# Mutational analysis of a minibinder against aspartate 1-decarboxylase

The target is aspartate 1-decarboxylase from Acidobacteriota.

Target sequence: MNRQMLRSKIHRIAVTECNVEYEGSLTLDPLIMREAGMVPFERIDVYDVDNANRFSTYLIEGRPGSGQCCVNGAAARLVSMGDKLILASYCTVEDEDLADHEPQIVVVGEANRIKEVKGSEGAGVRV

Starting binder sequence: GIREEIERILRDFFEAQREAKARSSSSSYSEAIQAAYEQVYKDLARFYDANPEAEDLASSVYRKVDREVRQ

The two are predicted to dock like this:
Amino acid sequence: MNRQMLRSKIHRIAVTECNVEYEGSLTLDPLIMREAGMVPFERIDVYDVDNANRFSTYLIEGRPGSGQCCVNGAAARLVSMGDKLILASYCTVEDEDLADHEPQIVVVGEANRIKEVKGSEGAGVRV
Amino acid sequence: GIREEIERILRDFFEAQREAKARSSSSSYSEAIQAAYEQVYKDLARFYDANPEAEDLASSVYRKVDREVRQ
């Protein structure tokens, strides 16, 4: 038996751009993506902290070091510039592997700079 | 050139990240990785300011370097 489990999460990343005319996706600074263990074209769920809207999309790489978080396509109508988002990635985990499952959590601060990296074991957890 | 300099900045960061991950203590990892991120953001911002066309190249350079270091 298996379960859908949180694999990683980027917490409170600010929307830096909205582009309704582009293909549906989320453009993310690859330095942030890499730290979260997320990859291009991975499906993510997006939760907007400021308005409670939710949608899913896939990642594409932005410019390294930019702090980019650009919501592209129709989903851009669901967010506003500066809104704080949670980006979540899920995976399938077999029951026998649950005890070893450790989701990765990346917290960003001002300018979407990485502020903290956490694992499933709580604050200050090694990566 | 511009591509080579972006590549050097990114490789320095990936090495610092690898060194940080080799640490046995979560507090020493946290300090090392935050310093590495601060440095790479600073270096890239400075380079982009001095070389505006570099931003257009950075994504492709990142993909190349990231692929190579994962090997």

All structures and binding outcomes described here are computed, not measured.

## Round 1: Y29R

Y29R, in helix 2 of the binder, is predicted to strengthen binding greatly. The tyrosine hydrogen-bonds to target E35, whereas the arginine makes no lasting target contact. Binder K21 now forms a salt bridge with E35, and binder Y41 gains a hydrogen bond to the backbone of target I114. Y41 also leaves target L31, and binder L44 leaves target P64. The benefit therefore seems indirect, perhaps from giving E35 a charged partner. This design becomes the baseline.

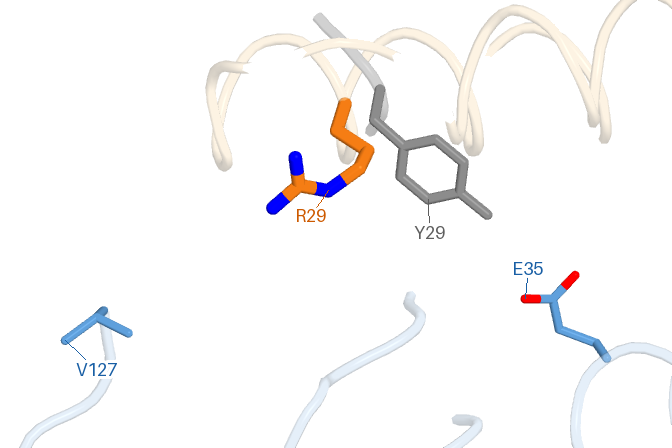
Y29R near target E35 and V127, with the old side chain in gray, the new one in orange and target residues in blue. Throughout, dashed lines are the polar contacts of just the one model drawn; the discussion ignores those that don't recur across predictions.

## Round 2: E55R and A58K

With E55R and A58K in helix 3, predicted affinity falls sharply. In the baseline, binder E55 forms a salt bridge with target R63, and binder A58 rests against target P64. The variant cannot be placed reliably on the target. Charge repulsion or crowding by the long lysine could be responsible, and the pair is discarded.

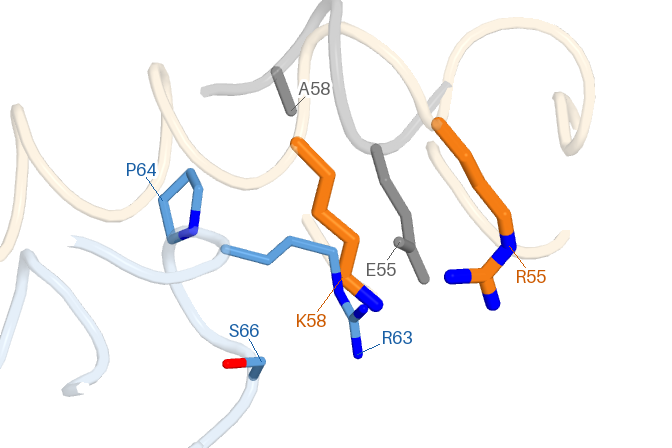
E55R and A58K overlaid on the baseline pose, with target R63, P64 and S66.

## Round 3: F13I

F13I, in helix 1, makes the design much less likely to bind, by the model. The phenylalanine lies against target L31, but the shorter, branched isoleucine holds no stable target contact, and binder A58 loses target P64 as well. The ring may supply a shape that isoleucine cannot match, and F13 stays.

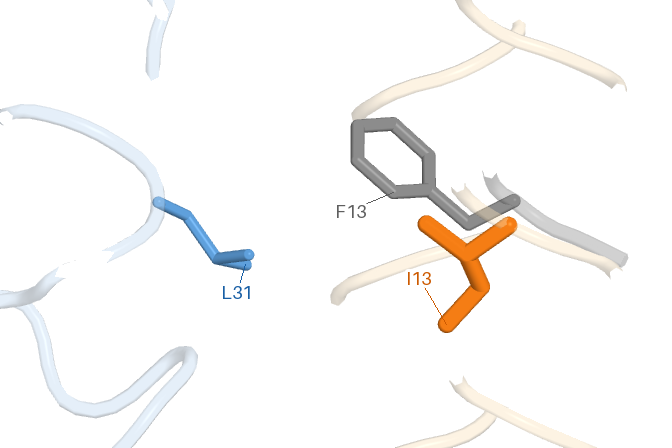
F13I beside target L31.

## Round 4: S26M and Q34Y

Computed binding goes down steeply when S26M and Q34Y are combined in helix 2. Beforehand, binder S26 has no persistent target contact and binder Q34 only grazes target K115; afterwards, the binding geometry is uncertain. Both replacements add bulk, but the sparse original contacts do not explain the loss. Neither is kept.

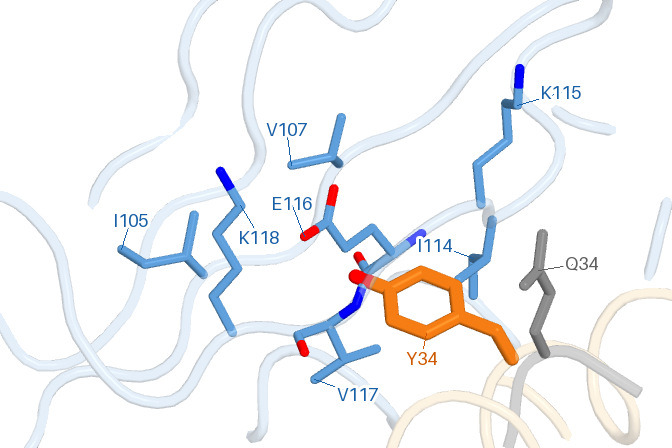
Q34Y overlaid on the baseline pose, with target I105, V107 and I114 through K118.

## Round 5: Q17L and S59G

Together, Q17L and S59G are expected to reduce affinity severely. Binder Q17, in helix 1, hydrogen-bonds to target R34 and E35, while S59, in helix 3, bonds to the backbone of target G62. Neither leucine nor glycine has a side chain capable of such bonds. No dependable complex emerges, and the baseline stands.

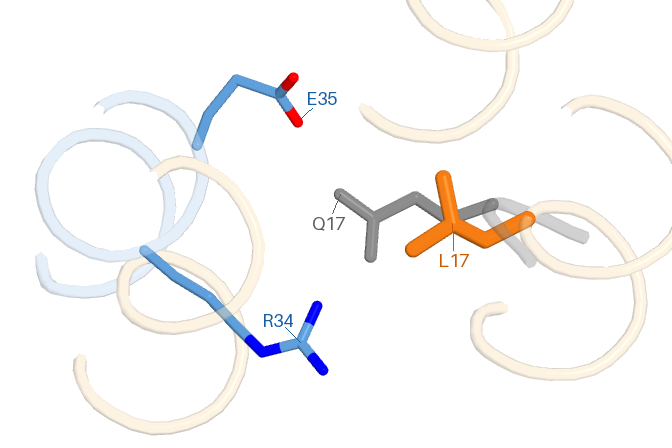
Q17L overlaid on the baseline pose, with target R34 and E35.

## Round 6: Y37F and D66E

Y37F and D66E leave predicted affinity about the same. In helix 2, F37 lacks the tyrosine's hydrogen bond to target E35 but still touches E35 and I114 and adds target L31 and I32. In helix 3, E66 preserves the salt bridge with target R34. Binder S30 and I33 gain contacts, while Y41 loses its bond to the target backbone. The new contacts may offset the lost hydrogen bonds. The pair is not carried forward.

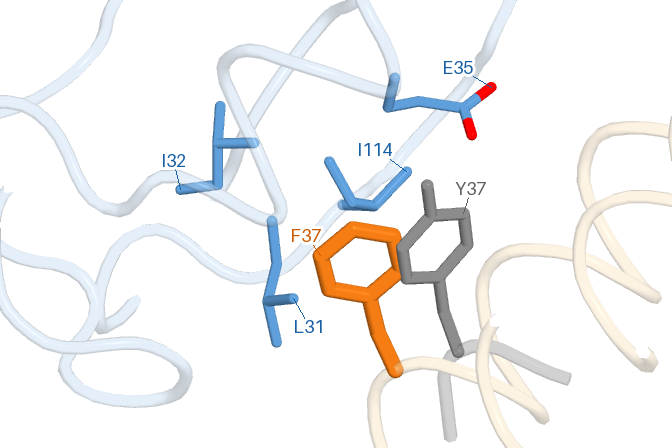
Y37F among target L31, I32, E35 and I114.

## Round 7: Y41L and R70K

The combination of Y41L and R70K is predicted to weaken binding greatly. Binder Y41, in helix 2, lies against target G65 and R113 and hydrogen-bonds to the I114 backbone; leucine has neither its ring nor its hydroxyl. Binder R70, in helix 3, sits near the like-charged target R34, and lysine retains that charge. The variant's placement is too uncertain to interpret, and it is set aside.

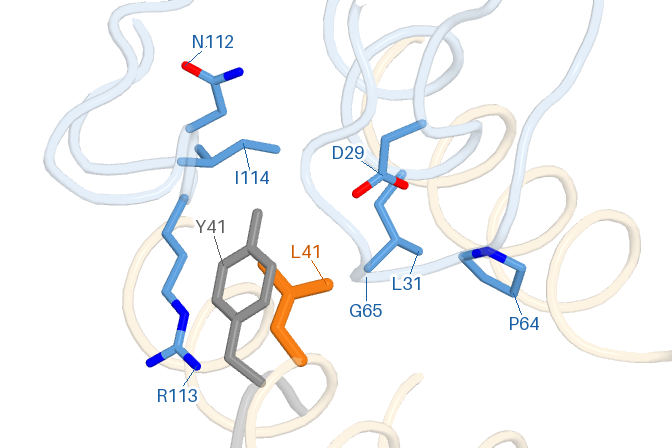
Y41L overlaid on the baseline pose, with target residues including G65, R113 and I114.

## Round 8: Y48E and R70K

Pairing Y48E with R70K sends computed binding far down. Binder Y48, in helix 2, leans on target R63 and hydrogen-bonds to the backbone of target P64. Glutamate could in principle pair with R63, yet the model finds no trustworthy arrangement. Loss of the tyrosine is a plausible cause, although R70K cannot be excluded. The baseline is unchanged.

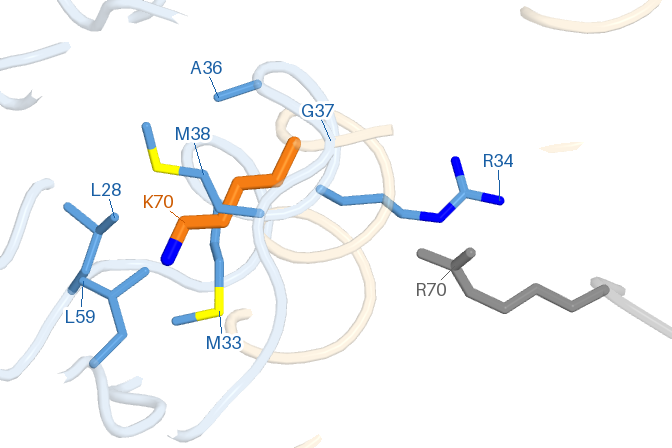
R70K overlaid on the baseline pose, with target residues including M33, R34 and M38.

## Round 9: Y41M and Y48I

Predicted affinity falls a long way with Y41M and Y48I. These mutations remove the helix 2 hydroxyls that bond to the target backbone at I114 and P64, and the complex is no longer well defined. Hydrophobic character alone appears insufficient at one or both positions, and the tyrosines stay.

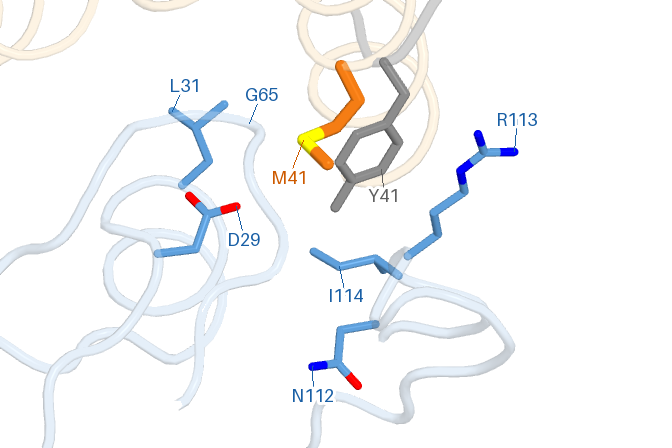
Y41M with target residues including L31, G65, R113 and I114.

## Round 10: F13L

F13L is expected to reduce affinity greatly. Unlike isoleucine, leucine maintains contact with target L31. The salt bridge from binder K21 to target E35 disappears, however, while binder S30, Q34 and Y37 pick up contacts. Since both aliphatic replacements fare badly, merely touching L31 seems inadequate, and the ring may help position the surrounding interface. F13 is retained.

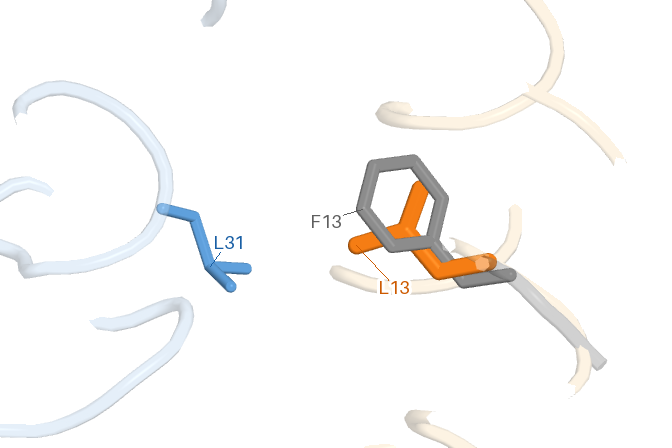
F13L beside target L31.

## Round 11: E38D and E55K

With E38D and E55K, predicted affinity rises. Binder position 38, in helix 2, has no lasting target contact in either form. K55 still lies along target R63, but a pairing of like charges replaces the salt bridge, which would ordinarily be unfavorable. Binder L44 regains contact with target P64, which may help, though the contacts do not fully explain the gain or assign it to either mutation. Both enter the baseline.

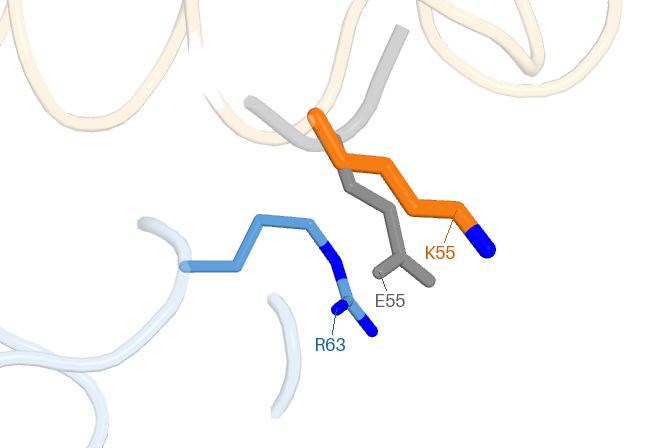
E55K beside target R63.

## Round 12: Y37L

By the model, the Y37L variant is far less likely to bind than the new baseline. Leucine keeps none of the tyrosine's contacts with target E35 and I114. The binder shifts, and its K21, A58 and S59 lose target E35, P64 and G62, respectively. Given the tolerance of phenylalanine in round 6, the ring probably matters more than the hydroxyl. Y37 stays.

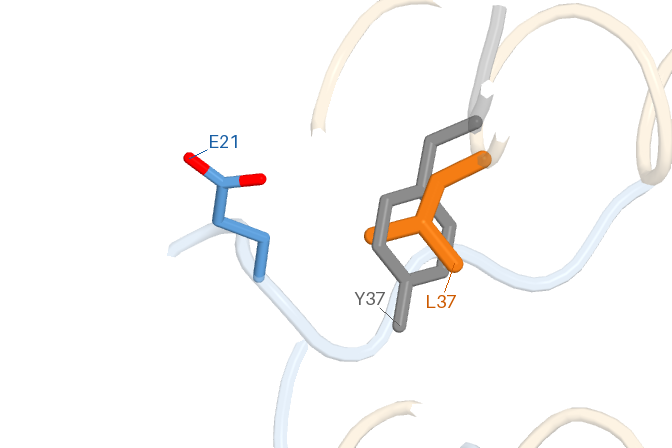
Y37L with target E21, the baseline binder overlaid on the variant's pose.

## Round 13: S59G

Computed binding is essentially unchanged by S59G alone. The hydrogen bond to the backbone of target G62 is lost, and glycine only brushes target P64, so that bond appears dispensable. This points to Q17L as the likelier cause of the loss in round 5, although the baseline differs between the rounds. S59G is not adopted.

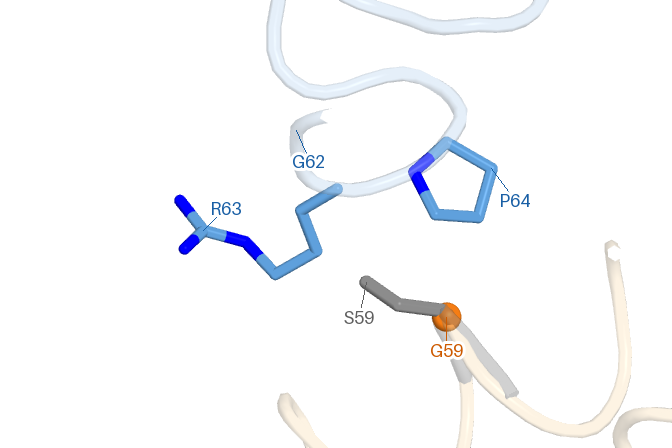
S59G near target G62, R63 and P64.

## Round 14: Y41F and Y62R

Y41F with Y62R is predicted to weaken binding substantially. F41 still touches target G65 but loses target R113 and the bond to I114. In helix 3, R62 gives up the tyrosine's bond to the backbone of target P30, still contacts P30 and P64, and adds target L31 and a salt bridge with target E61. Binder V40 also gains contact with L31 as F13 loses it. The additions apparently fail to compensate, and neither mutation is kept.

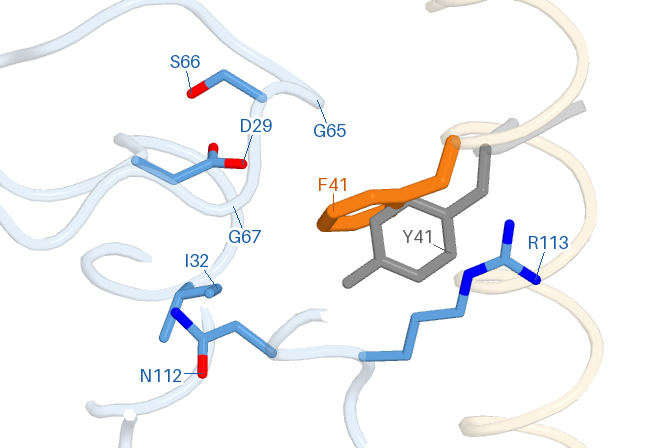
Y41F with target residues including D29, G65, N112 and R113.

## Round 15: E19D

E19D has little effect on predicted affinity. This helix 1 position makes no sustained target contact with either side chain, and the mutation preserves the charge, which is consistent with a neutral result. The baseline keeps E19.

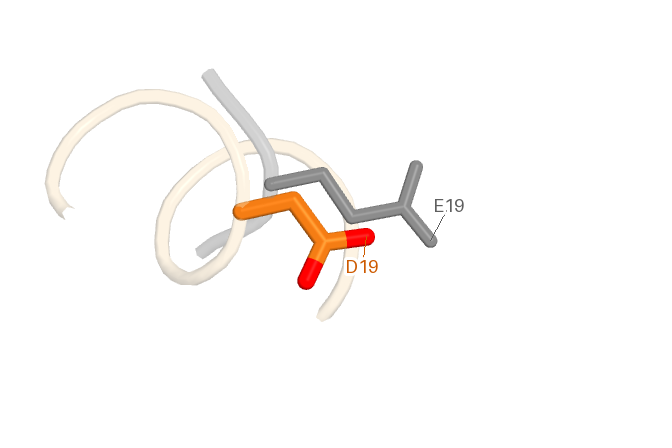
E19D, with no target residue close enough to be drawn.

## Round 16: Q34R

Computed binding goes down with Q34R. Both side chains only skim target I114 and K115, so the effect probably arises elsewhere. Binder Y41 and S59 lose their bonds to the target backbone and A58 leaves target P64, while binder S30 and Y37 gain contacts with target V117 and L31, respectively. The exchange seems unfavorable, and Q34 stays.

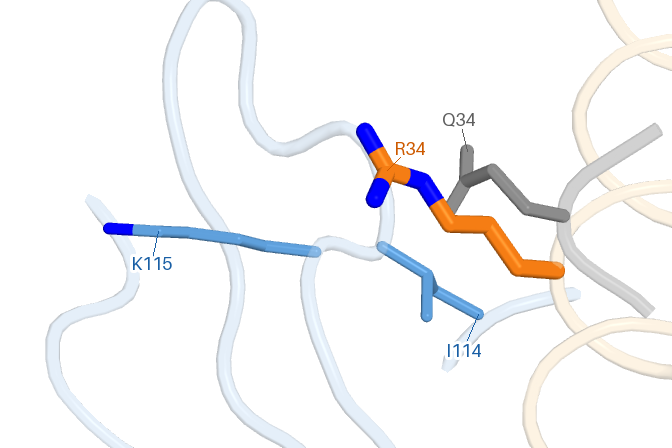
Q34R near target I114 and K115.

## Round 17: K55E and D66N

A large fall in predicted affinity follows K55E and D66N. The restored E55 touches target R63 without recovering its earlier salt bridge. At binder position 66, neutral asparagine reduces the salt bridge with target R34 to a hydrogen bond. That lost charge may matter, but so may undoing part of round 11. The pair is dropped.

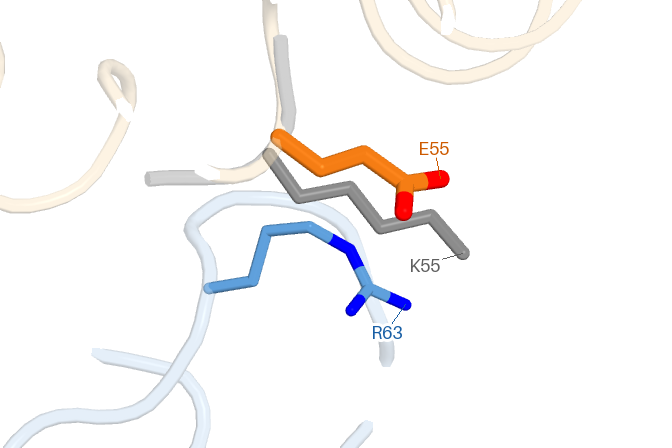
K55E beside target R63.

## Round 18: Y41T

Y41T is expected to reduce affinity. The small threonine retains contact with target G65 but no longer reaches target R113 or the I114 backbone. Binder Y37 also trades target E35 for D29 and L31. This single mutation suggests that the tyrosine's reach helps seat helix 2, and Y41 is retained.

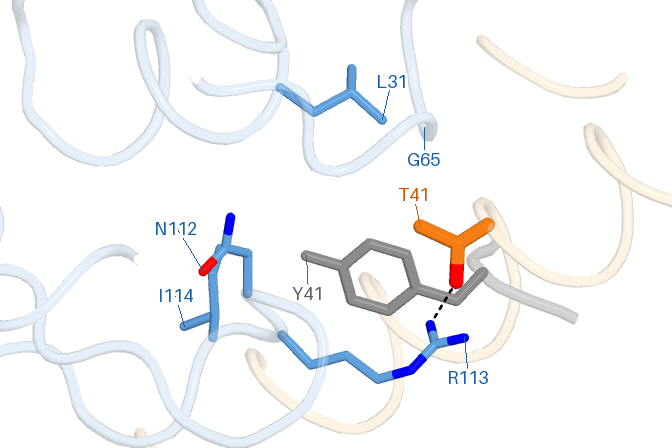
Y41T with target L31, G65, N112, R113 and I114.

## Round 19: Y48H and R70Q

Y48H and R70Q make the design much less likely to bind, by the model. H48 stays against target R63 but loses the bond to the backbone of target P64. Q70 removes the like charge near target R34 and hardly contacts it. Any relief from repulsion may be outweighed by the lost hydrogen bond, though the mutations are not separated. The baseline stands.

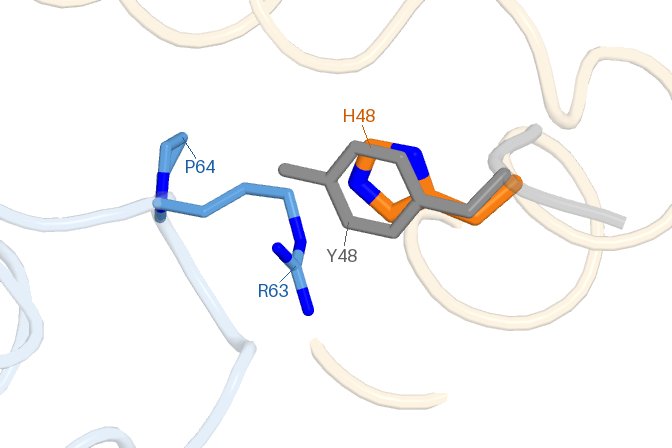
Y48H near target R63 and P64.

## The final design and what the target favors

The best design carries Y29R, E38D and E55K, and its predicted affinity is far above that of the starting binder.

Final binder sequence: GIREEIERILRDFFEAQREAKARSSSSSRSEAIQAAYDQVYKDLARFYDANPEAKDLASSVYRKVDREVRQ

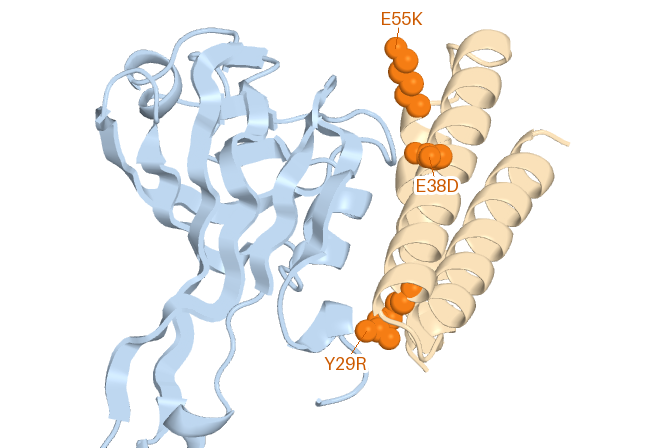
The final complex, with the target in pale blue, the binder in pale orange and the side chains changed by Y29R, E38D and E55K as orange spheres.

The predictions favor aromatic binder residues across the interface: F13 against target L31, Y37 against E35 and I114, Y41 against G65 and R113, Y48 against R63, and Y62 against P30 and P64. Binder Y41, Y48 and Y62 also hydrogen-bond to the target backbone. Single mutations support the preference at positions 13, 37 and 41, whereas the evidence at 48 and 62 comes only from paired changes. Binder L44 and the small A58 add nonpolar contact with target P64.

Around target R34 and E35, the favored design offers complementary polar groups: binder Q17 for both, K21 for E35, and an acid at position 66 for R34, which binder F14 also touches. Charge matching is an incomplete guide, however, since the favored K55 sits beside target R63, and the largest predicted gain comes from R29, which holds no target contact itself.

The predictions argue against aliphatic replacements for binder F13 and Y37, a small residue at 41 and arginine at 34. More tentatively, they disfavor removing the polarity of Q17 or the charge of D66.